Shaping a minibinder for Centromere protein M

A protein surface that mixes oily and charged groups poses an awkward chemical problem. Covering the oily parts is favorable, but each polar group stripped of water needs a new partner. The site considered here on human Centromere protein M is such a surface, with leucines, valines, acids and bases spread over helix, strand and loops.

The target sequence is: MSVLRPLDKLPGLNTATILLVGTEDALLQQLADSMLKEDCASELKVHLAKSLPLPSSVNRPRIDLIVFVVNLHSKYSLQNTEESLRHVDASFFLGKVCFLATGAGRESHCSIHRHTVVKLAHTYQSPLLYCDLEVEGFRATMAQRLVRVLQICAGHVPGVSALNLLSLLRSSEGPSLEDL

The starting minibinder, 84 residues long, is: GKYDLRIELAGPADDIYYLVEGIYDPDEDDDESQYFTVYRVREWEDDDGNIRYNSYERDINLRELKEFLKKHPNVLSFSLVRIN

Folding the sequences together gives this model.
């Protein structure tokens, strides 16, 4: 038996797991790679899935945040998200779900799907973020934001609630020119 | 019988590797009925000397695993342990 030391290191206790769901496999992998580069106090785990439910033979007992990545130029992407949401436990919609819409920079072709995604986020009382994930700089900034949100949802940031931070993120419509 | 499968493979950088874990049943005829988790792990030592890990993961079936292994031939370790 070992005696706990005053500076005992407990690395496994600080794990934060985010589930990225979306049909854009390459974009999911690129976003996950950007998140993996973050050096923060949490041990980051990013689970990628095309859709929900996850395979029944795989045990995933802990997910701290679910992000639905929606391509605004793909009806299939939106339909996949709508179907996947049917498999999400209601408790996640208390600040542990986020929608991330990509492709808004090509505005003329995405207006119908943008309206639908806004309604979807409202229906599930969950924040909607926008990011052109194909652009590395925007992707890197979004990855940093998602890591911070994830740490809060996992309870790794004292005194900050997931609902409070997600409300602040809902007021941010992607990379802001005001960041100058 | 069924086996605990664990494969570690070289990744694209010195601090990144792949890990495959799952239960393998060689008697199962349907490759699409067996699932494994593939992890891409970043492992580094922080300024305090602690070993740190970040990872992403996905579930794949046996058919997809066979294709993944063809694309990533540099196996660092392999473990197959009978379970019952």
């Amino acid at each position: 038996m070992s005696v706990l030391r005053p500076l005992d290191k407990l690395p496994g206790l600080n794990t934060a797991t985010i589930l990225l769901v979306g049909t854009e496999d390459a974009l999911l992998q690129q976003l996950a790679d950007s998140m993996l580069k973050e050096d923060c106090a949490s041990e980051l785990k990013v689970h990628l899935a095309k859709s929900l439910p996850l395979p029944s033979s795989v045990n995933r007992p802990r997910i701290d945040l679910i992000v639905f990545v929606v391509n605004l130029h793909s009806k299939y992407s939106l339909q996949n998200t709508e179907e996947s949401l049917r498999h999400v436990d209601a408790s996640f919609f208390l600040g542990k779900v986020c929608f991330l819409a990509t492709g808004a920079g090509r505005e003329s072709h995405c207006s119908i799907h943008r309206h639908t995604v806004v309604k979807l986020a409202h229906t599930y009382q969950s924040p909607l973020l926008y990011c052109d994930l194909e652009v590395e700089g925007f992707r890197a900034t979004m990855a940093q934001r998602l890591v911070r949100v994830l740490q809060i949802c996992a309870g790794h940031v004292p005194g900050v609630s997931a609902l409070n931070l997600l409300s602040l993120l809902r007021s941010s419509e992607g990379p802001s020119l005001e960041d100058l | 019988g069924k086996y605990d499968l664990r494969i570690e493979l070289a990744g694209p950088a010195d601090d990144i590797y792949y890990l495959v874990e799952g239960i393998y049943d060689p008697d199962e005829d349907d490759d699409e009925s067996q699932y494994f988790t593939v992890y891409r792990v970043r492992e580094w030592e922080d300024d305090d000397g602690n070993i740190r890990y970040n990872s992403y993961e996905r579930d794949i079936n046996l058919r997809e695993l066979k294709e993944f292994l063809k694309k990533h031939p540099n196996v660092l370790s392999f473990s197959l342990v009978r379970i019952n």

All structures and outcomes described here are predictions from a structural model, plausible but unverified by measurement. Each candidate is made from the running best and compared with it. At first that is the starting design, which the model cannot place on the target with confidence.

Does R58Y tend to improve or spoil binding? Result: It seems to do neither in the prediction. Tyrosine replaces a positive charge on the binder's fourth strand, but the binder still has no reliable placement, so there are no contacts to interpret. The starting design stays.

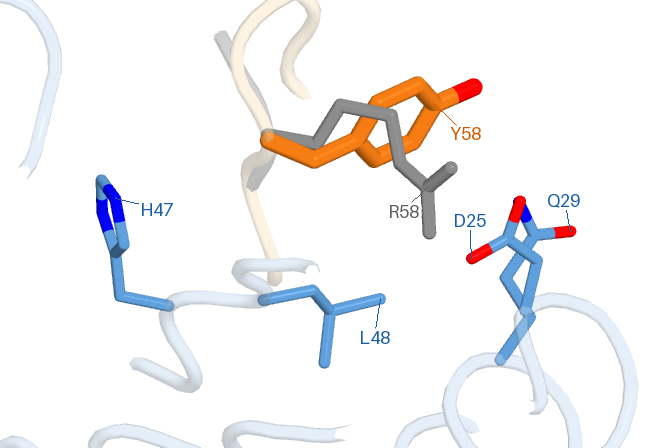
R58Y is shown with the old side chain in gray, the new one in orange, and target residues D25, Q29, H47 and L48 in blue. Only one of the repeated predictions is pictured each time, with dashes for its possible hydrogen bonds; only those that persist from model to model count as bonds in the text.

Is D59Y a good idea or a bad idea for binding? Result: A bad idea, as predicted binding drops. The next position along the strand trades a small acid for an aromatic ring. Neither version docks convincingly, which leaves the cause unclear, and D59 is kept.

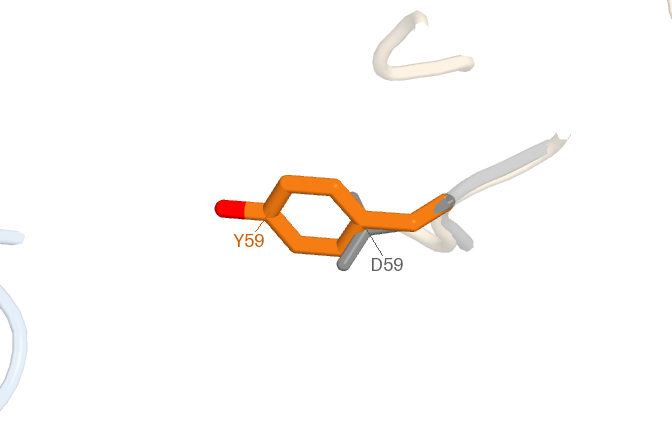
D59Y is shown with the old binder laid onto the new pose and no target residue close enough to draw.

What effect does R40K/E57S have on affinity? Result: Predicted affinity increases greatly. The binder now takes up a definite position. K40, on its third strand, forms a salt bridge with target D33. S57, on the fourth, pairs its backbone with those of target V46 and L48 and also hydrogen bonds to target H47.

A small serine may let the strands meet where a long, charged glutamate could not, but the mutations arrive together and neither can claim the credit alone. Both enter the new running best.

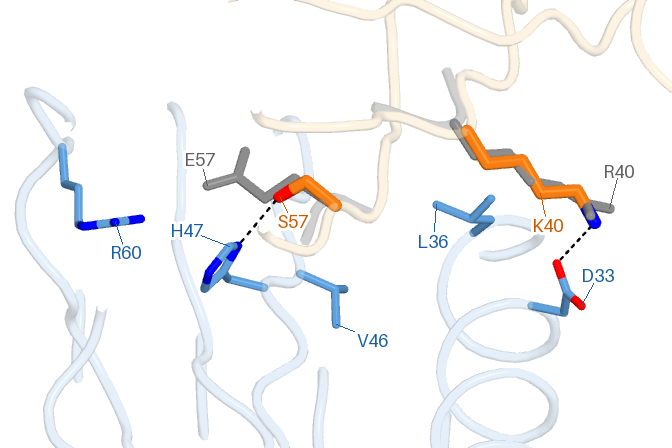
R40K/E57S is shown with target D33, L36, V46, H47 and R60.

Is S57T a gain, a loss or neutral for binding? Result: A predicted loss. Threonine keeps the backbone pairing with target V46 and L48, but a backbone hydrogen bond to target H47 disappears. Binder D59 also loses hold of target H47 and P55. The added methyl group may crowd this junction, and serine stays.

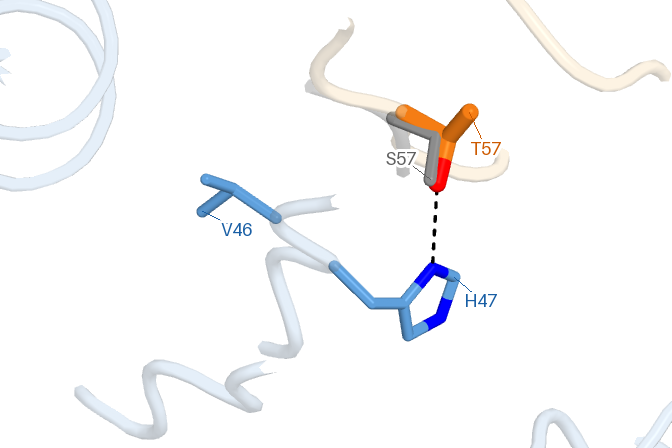
S57T is shown beside target V46 and H47.

How is binding affected by R52N? Result: It hardly is, according to the model. The fourth-strand arginine rests against target L13, whereas asparagine finds no lasting partner. Other contacts come and go, with binder K40 now reaching target L36. The L13 contact appears dispensable, and the running best is unchanged.

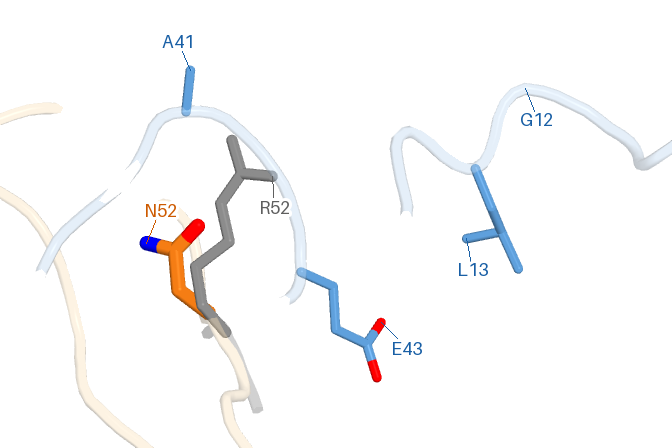
R52N is shown with target G12, L13, A41 and E43.

After N54I, does binding go down? Result: Yes, predicted binding goes down sharply. On the fourth strand, N54 hydrogen bonds to the backbone of target L36, E38 and L44. Isoleucine still lies against both leucines, but its side chain cannot form those bonds. It probably covers polar backbone groups without repaying them for lost water. N54 is retained.

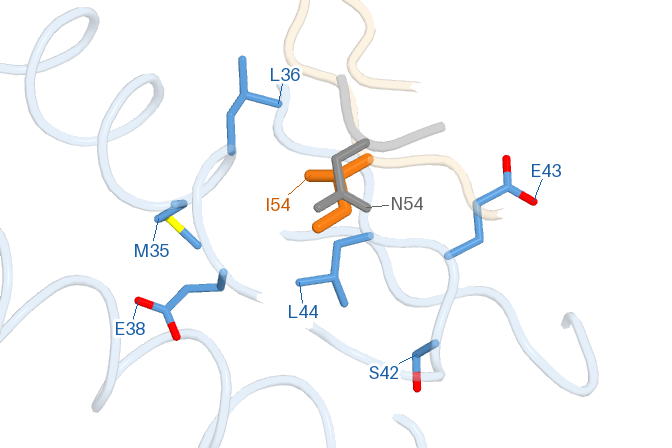
N54I is shown among target M35, L36, E38, S42, E43 and L44.

Would Y56R tend to improve binding or spoil it? Result: It is predicted to spoil it badly. This fourth-strand tyrosine spans Q29, A32, D33 and L36 on the target helix and V46 and L48 on the target strand. With arginine, the model no longer settles on a placement. A broad ring likely fills this partly oily space better than a flexible, charged chain, and Y56 stays.

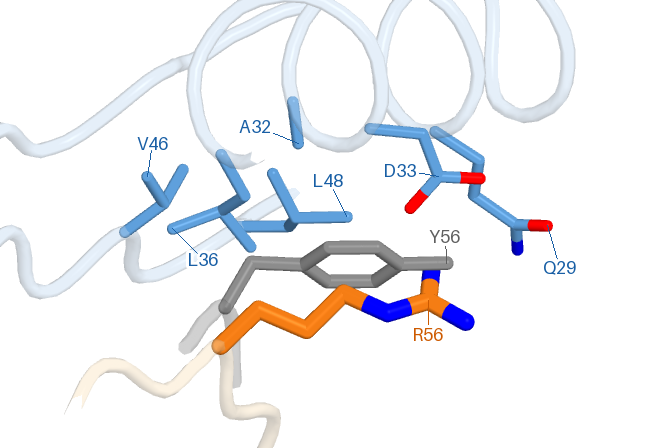
Y56R is shown with target Q29, A32, D33, L36, V46 and L48.

What about K40F, good idea or bad? Result: Bad, since modelled binding falls. Phenylalanine leans on target L36 but gives up the salt bridge to target D33. The binder shifts, its R42 loses contact with target L36 and K37, and its R6 meets the target's N-terminal end. Oily contact seems a poor exchange for the charge pair, and K40 remains.

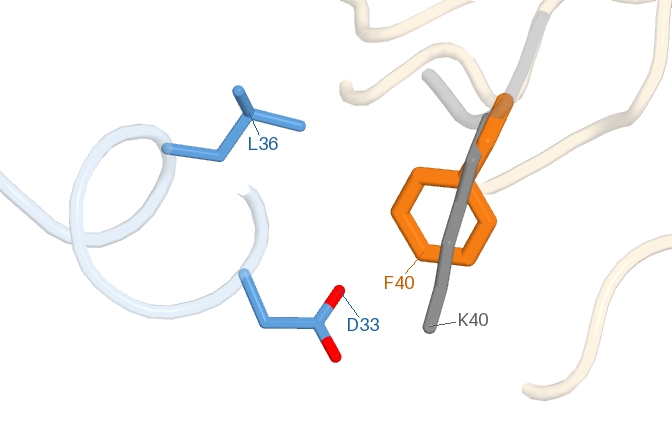
K40F is shown next to target D33 and L36.

What does R42W do to affinity? Result: Computed affinity decreases. From the third strand, R42 hydrogen bonds to the backbone of target L36, lies against L36 and K37, and pairs with target D39. Tryptophan keeps only the packing against L36. The binder moves and its K40 loses the salt bridge, suggesting that the rigid ring is hard to accommodate. The mutation is set aside.

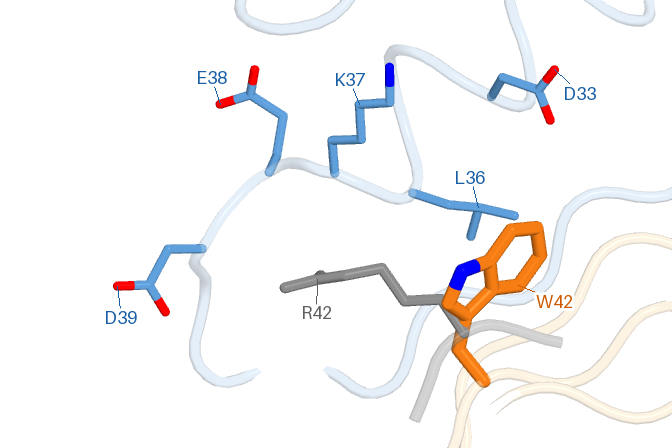
R42W is shown with target D33, L36, K37, E38 and D39.

Does T37W count as gain, loss or neutral? Result: Neutral for predicted binding. The third-strand threonine only grazes target V58, while tryptophan reaches target M1, H47, N59 and P61. Elsewhere, binder R6 and E8 gain contacts as R42 and Y53 give some up. Touching more of the target evidently need not help, and T37 stays.

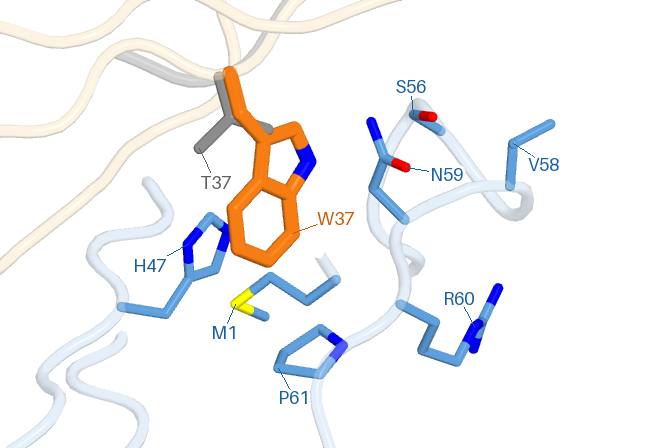
T37W is shown with target residues including M1, H47, V58, N59 and P61.

How does binding respond to R42K/N54I? Result: Very negatively, in the prediction. Lysine merely brushes target L36, without arginine's hydrogen bond or its salt bridge to target D39. Isoleucine again forfeits the bonds to the target backbone. Since N54I alone causes a large setback, lysine's share is unknown. Neither is kept.

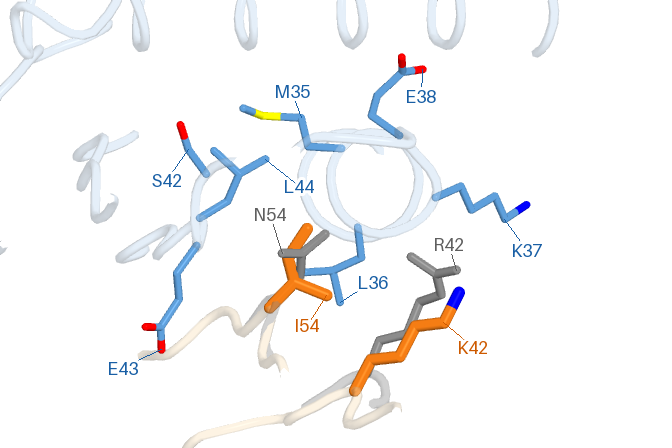
R42K/N54I is shown with target residues including L36, K37, E38 and L44.

Does binding fall after S55I/Y56T? Result: Yes, it is predicted to fall steeply. Beforehand, binder S55 pairs backbone to backbone with target L44 and V46, and Y56 bridges the target's helix and strand. Afterward, no dependable arrangement emerges. Losing the ring could be enough, as Y56R suggests, but S55I is not tested alone. The running best stands.

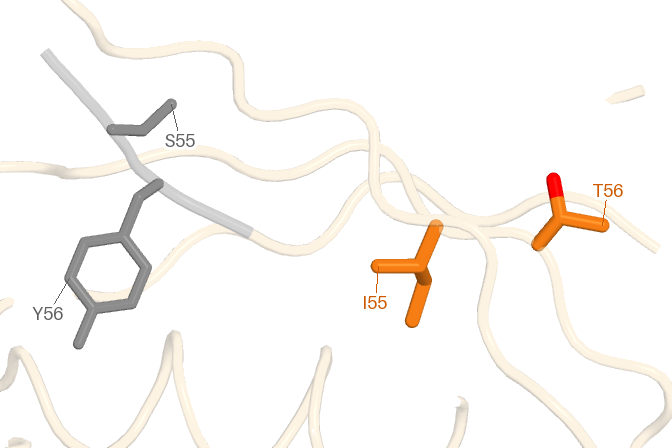
S55I/Y56T is shown with the old binder overlaid on the new pose and no target residue near enough to draw.

Is R42N/D59I likely to improve or spoil binding? Result: It is expected to spoil it severely. Asparagine preserves the hydrogen bond to the backbone of target L36 but none of arginine's other contacts. Isoleucine still touches target P55, yet loses aspartate's hydrogen bond to target H47 and salt bridge with target R60. The binder also shifts. Either mutation could be responsible, and both are dropped.

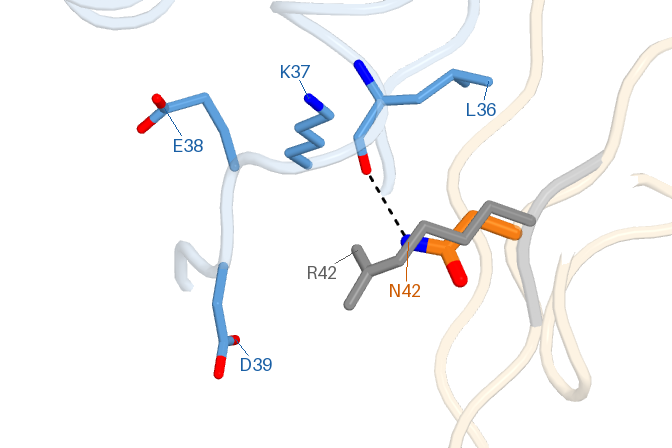
R42N is shown with target L36, K37, E38 and D39.

Is Y35I a good or a bad move for binding? Result: A good one, as predicted affinity rises. Both side chains sit against target P55 from the third strand, and the only other contact change is that binder R42 stops packing against target L36. Isoleucine generally suits strands, but the contacts do not explain the gain. Y35I joins the running best.

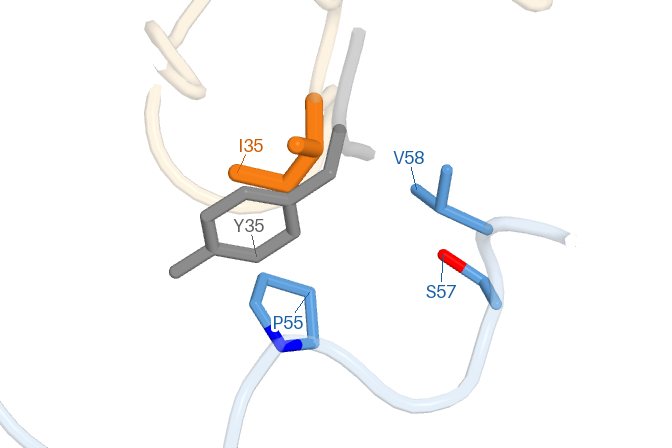
Y35I is shown near target P55, S57 and V58.

What is the effect of Y53R on affinity? Result: Modelled affinity increases slightly. The fourth-strand tyrosine makes backbone hydrogen bonds to target E43 and K45, while arginine only skims target E43 and L44. Binder R42 regains its packing against target L36. A positive charge near the target's acidic E43 might help, although no salt bridge to it appears. Y53R is carried forward.

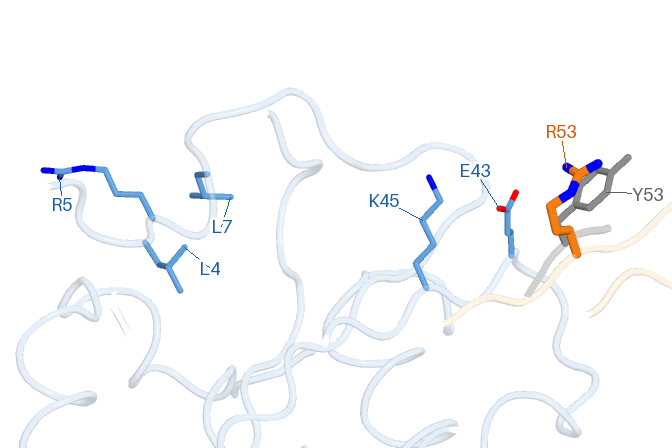
Y53R is shown with target L4, R5, L7, E43 and K45.

Should R53K be labelled gain, loss or neutral? Result: Neutral, as computed. Lysine keeps the charge, rests on target E43 and hydrogen bonds to the backbone of target P6. Meanwhile binder I35 and R42 lose packing, and binder R6 gains some but approaches the like-charged target R5. These changes may cancel, and R53 stays.

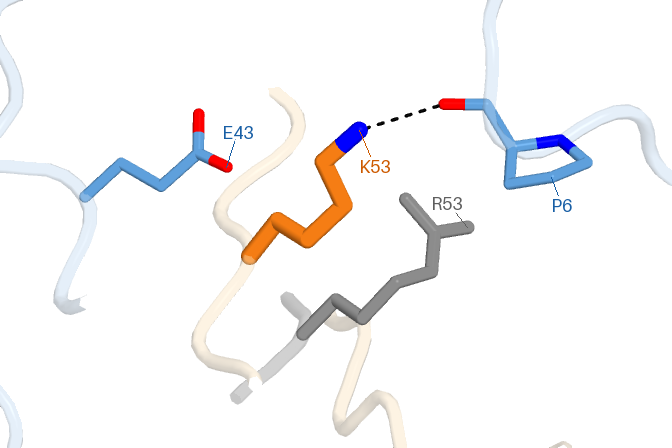
R53K is shown beside target P6 and E43.

How is binding affected by R42M? Result: Not appreciably, in the model. Methionine maintains contact with target L36 but loses the hydrogen bond to its backbone and the contact with target K37. In this running best, R42 already lacks its earlier salt bridge. Given tryptophan's poorer showing, a flexible chain may matter more here than charge. R42 is retained.

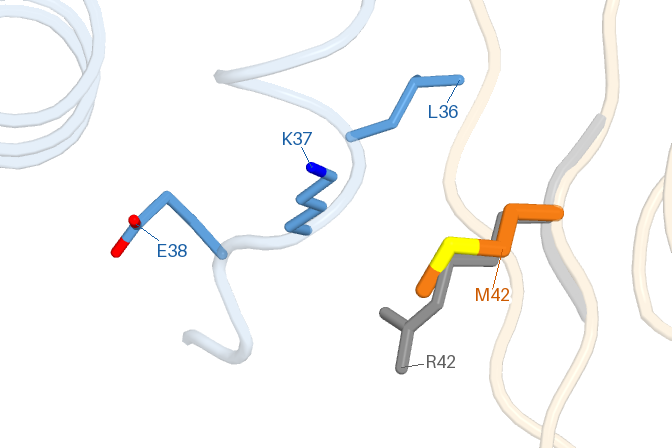
R42M is shown with target L36, K37 and E38.

The best design overall carries Y35I/R40K/Y53R/E57S. It has a confidently modelled interface and is predicted to bind far better than the start.

Its sequence is: GKYDLRIELAGPADDIYYLVEGIYDPDEDDDESQIFTVYKVREWEDDDGNIRRNSYSRDINLRELKEFLKKHPNVLSFSLVRIN

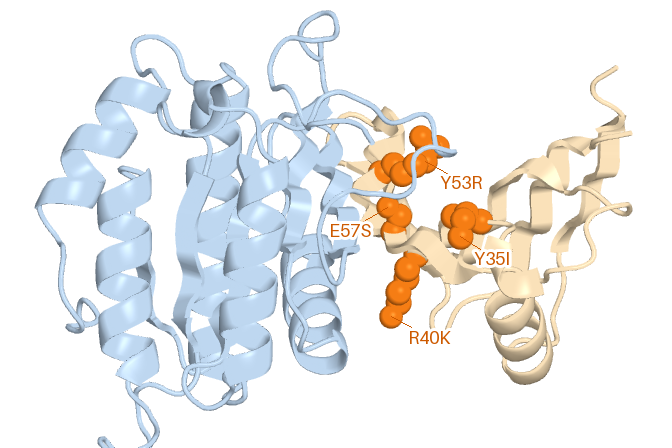
The whole final complex is shown with the target in pale blue, the binder in pale orange, and side chains that differ from the start as orange spheres.

The predictions favor a binder whose fourth strand pairs with the target strand at L44, V46 and L48, using the backbone of binder positions 55 and 57. Serine occupies both, and at 57 even threonine does worse. Alongside them, the model favors asparagine at binder position 54 to satisfy the target backbone and tyrosine at 56 to cover the space between helix and strand. Replacing these with isoleucine and arginine, respectively, gives the largest predicted losses among the single mutations.

Around that core, the favored binder matches charges, with K40 facing target D33 and D59 facing target R60, although the evidence for D59 is less direct. Isoleucine is preferred to tyrosine at binder position 35, against target P55. Binder position 42 accepts flexible arginine or methionine, and 53 mildly favors arginine, with lysine doing about as well. The predictions argue against bulky rings at 40 and 42, against trading well-matched polar groups in the core for oily ones, and against assuming that extra contact means tighter binding.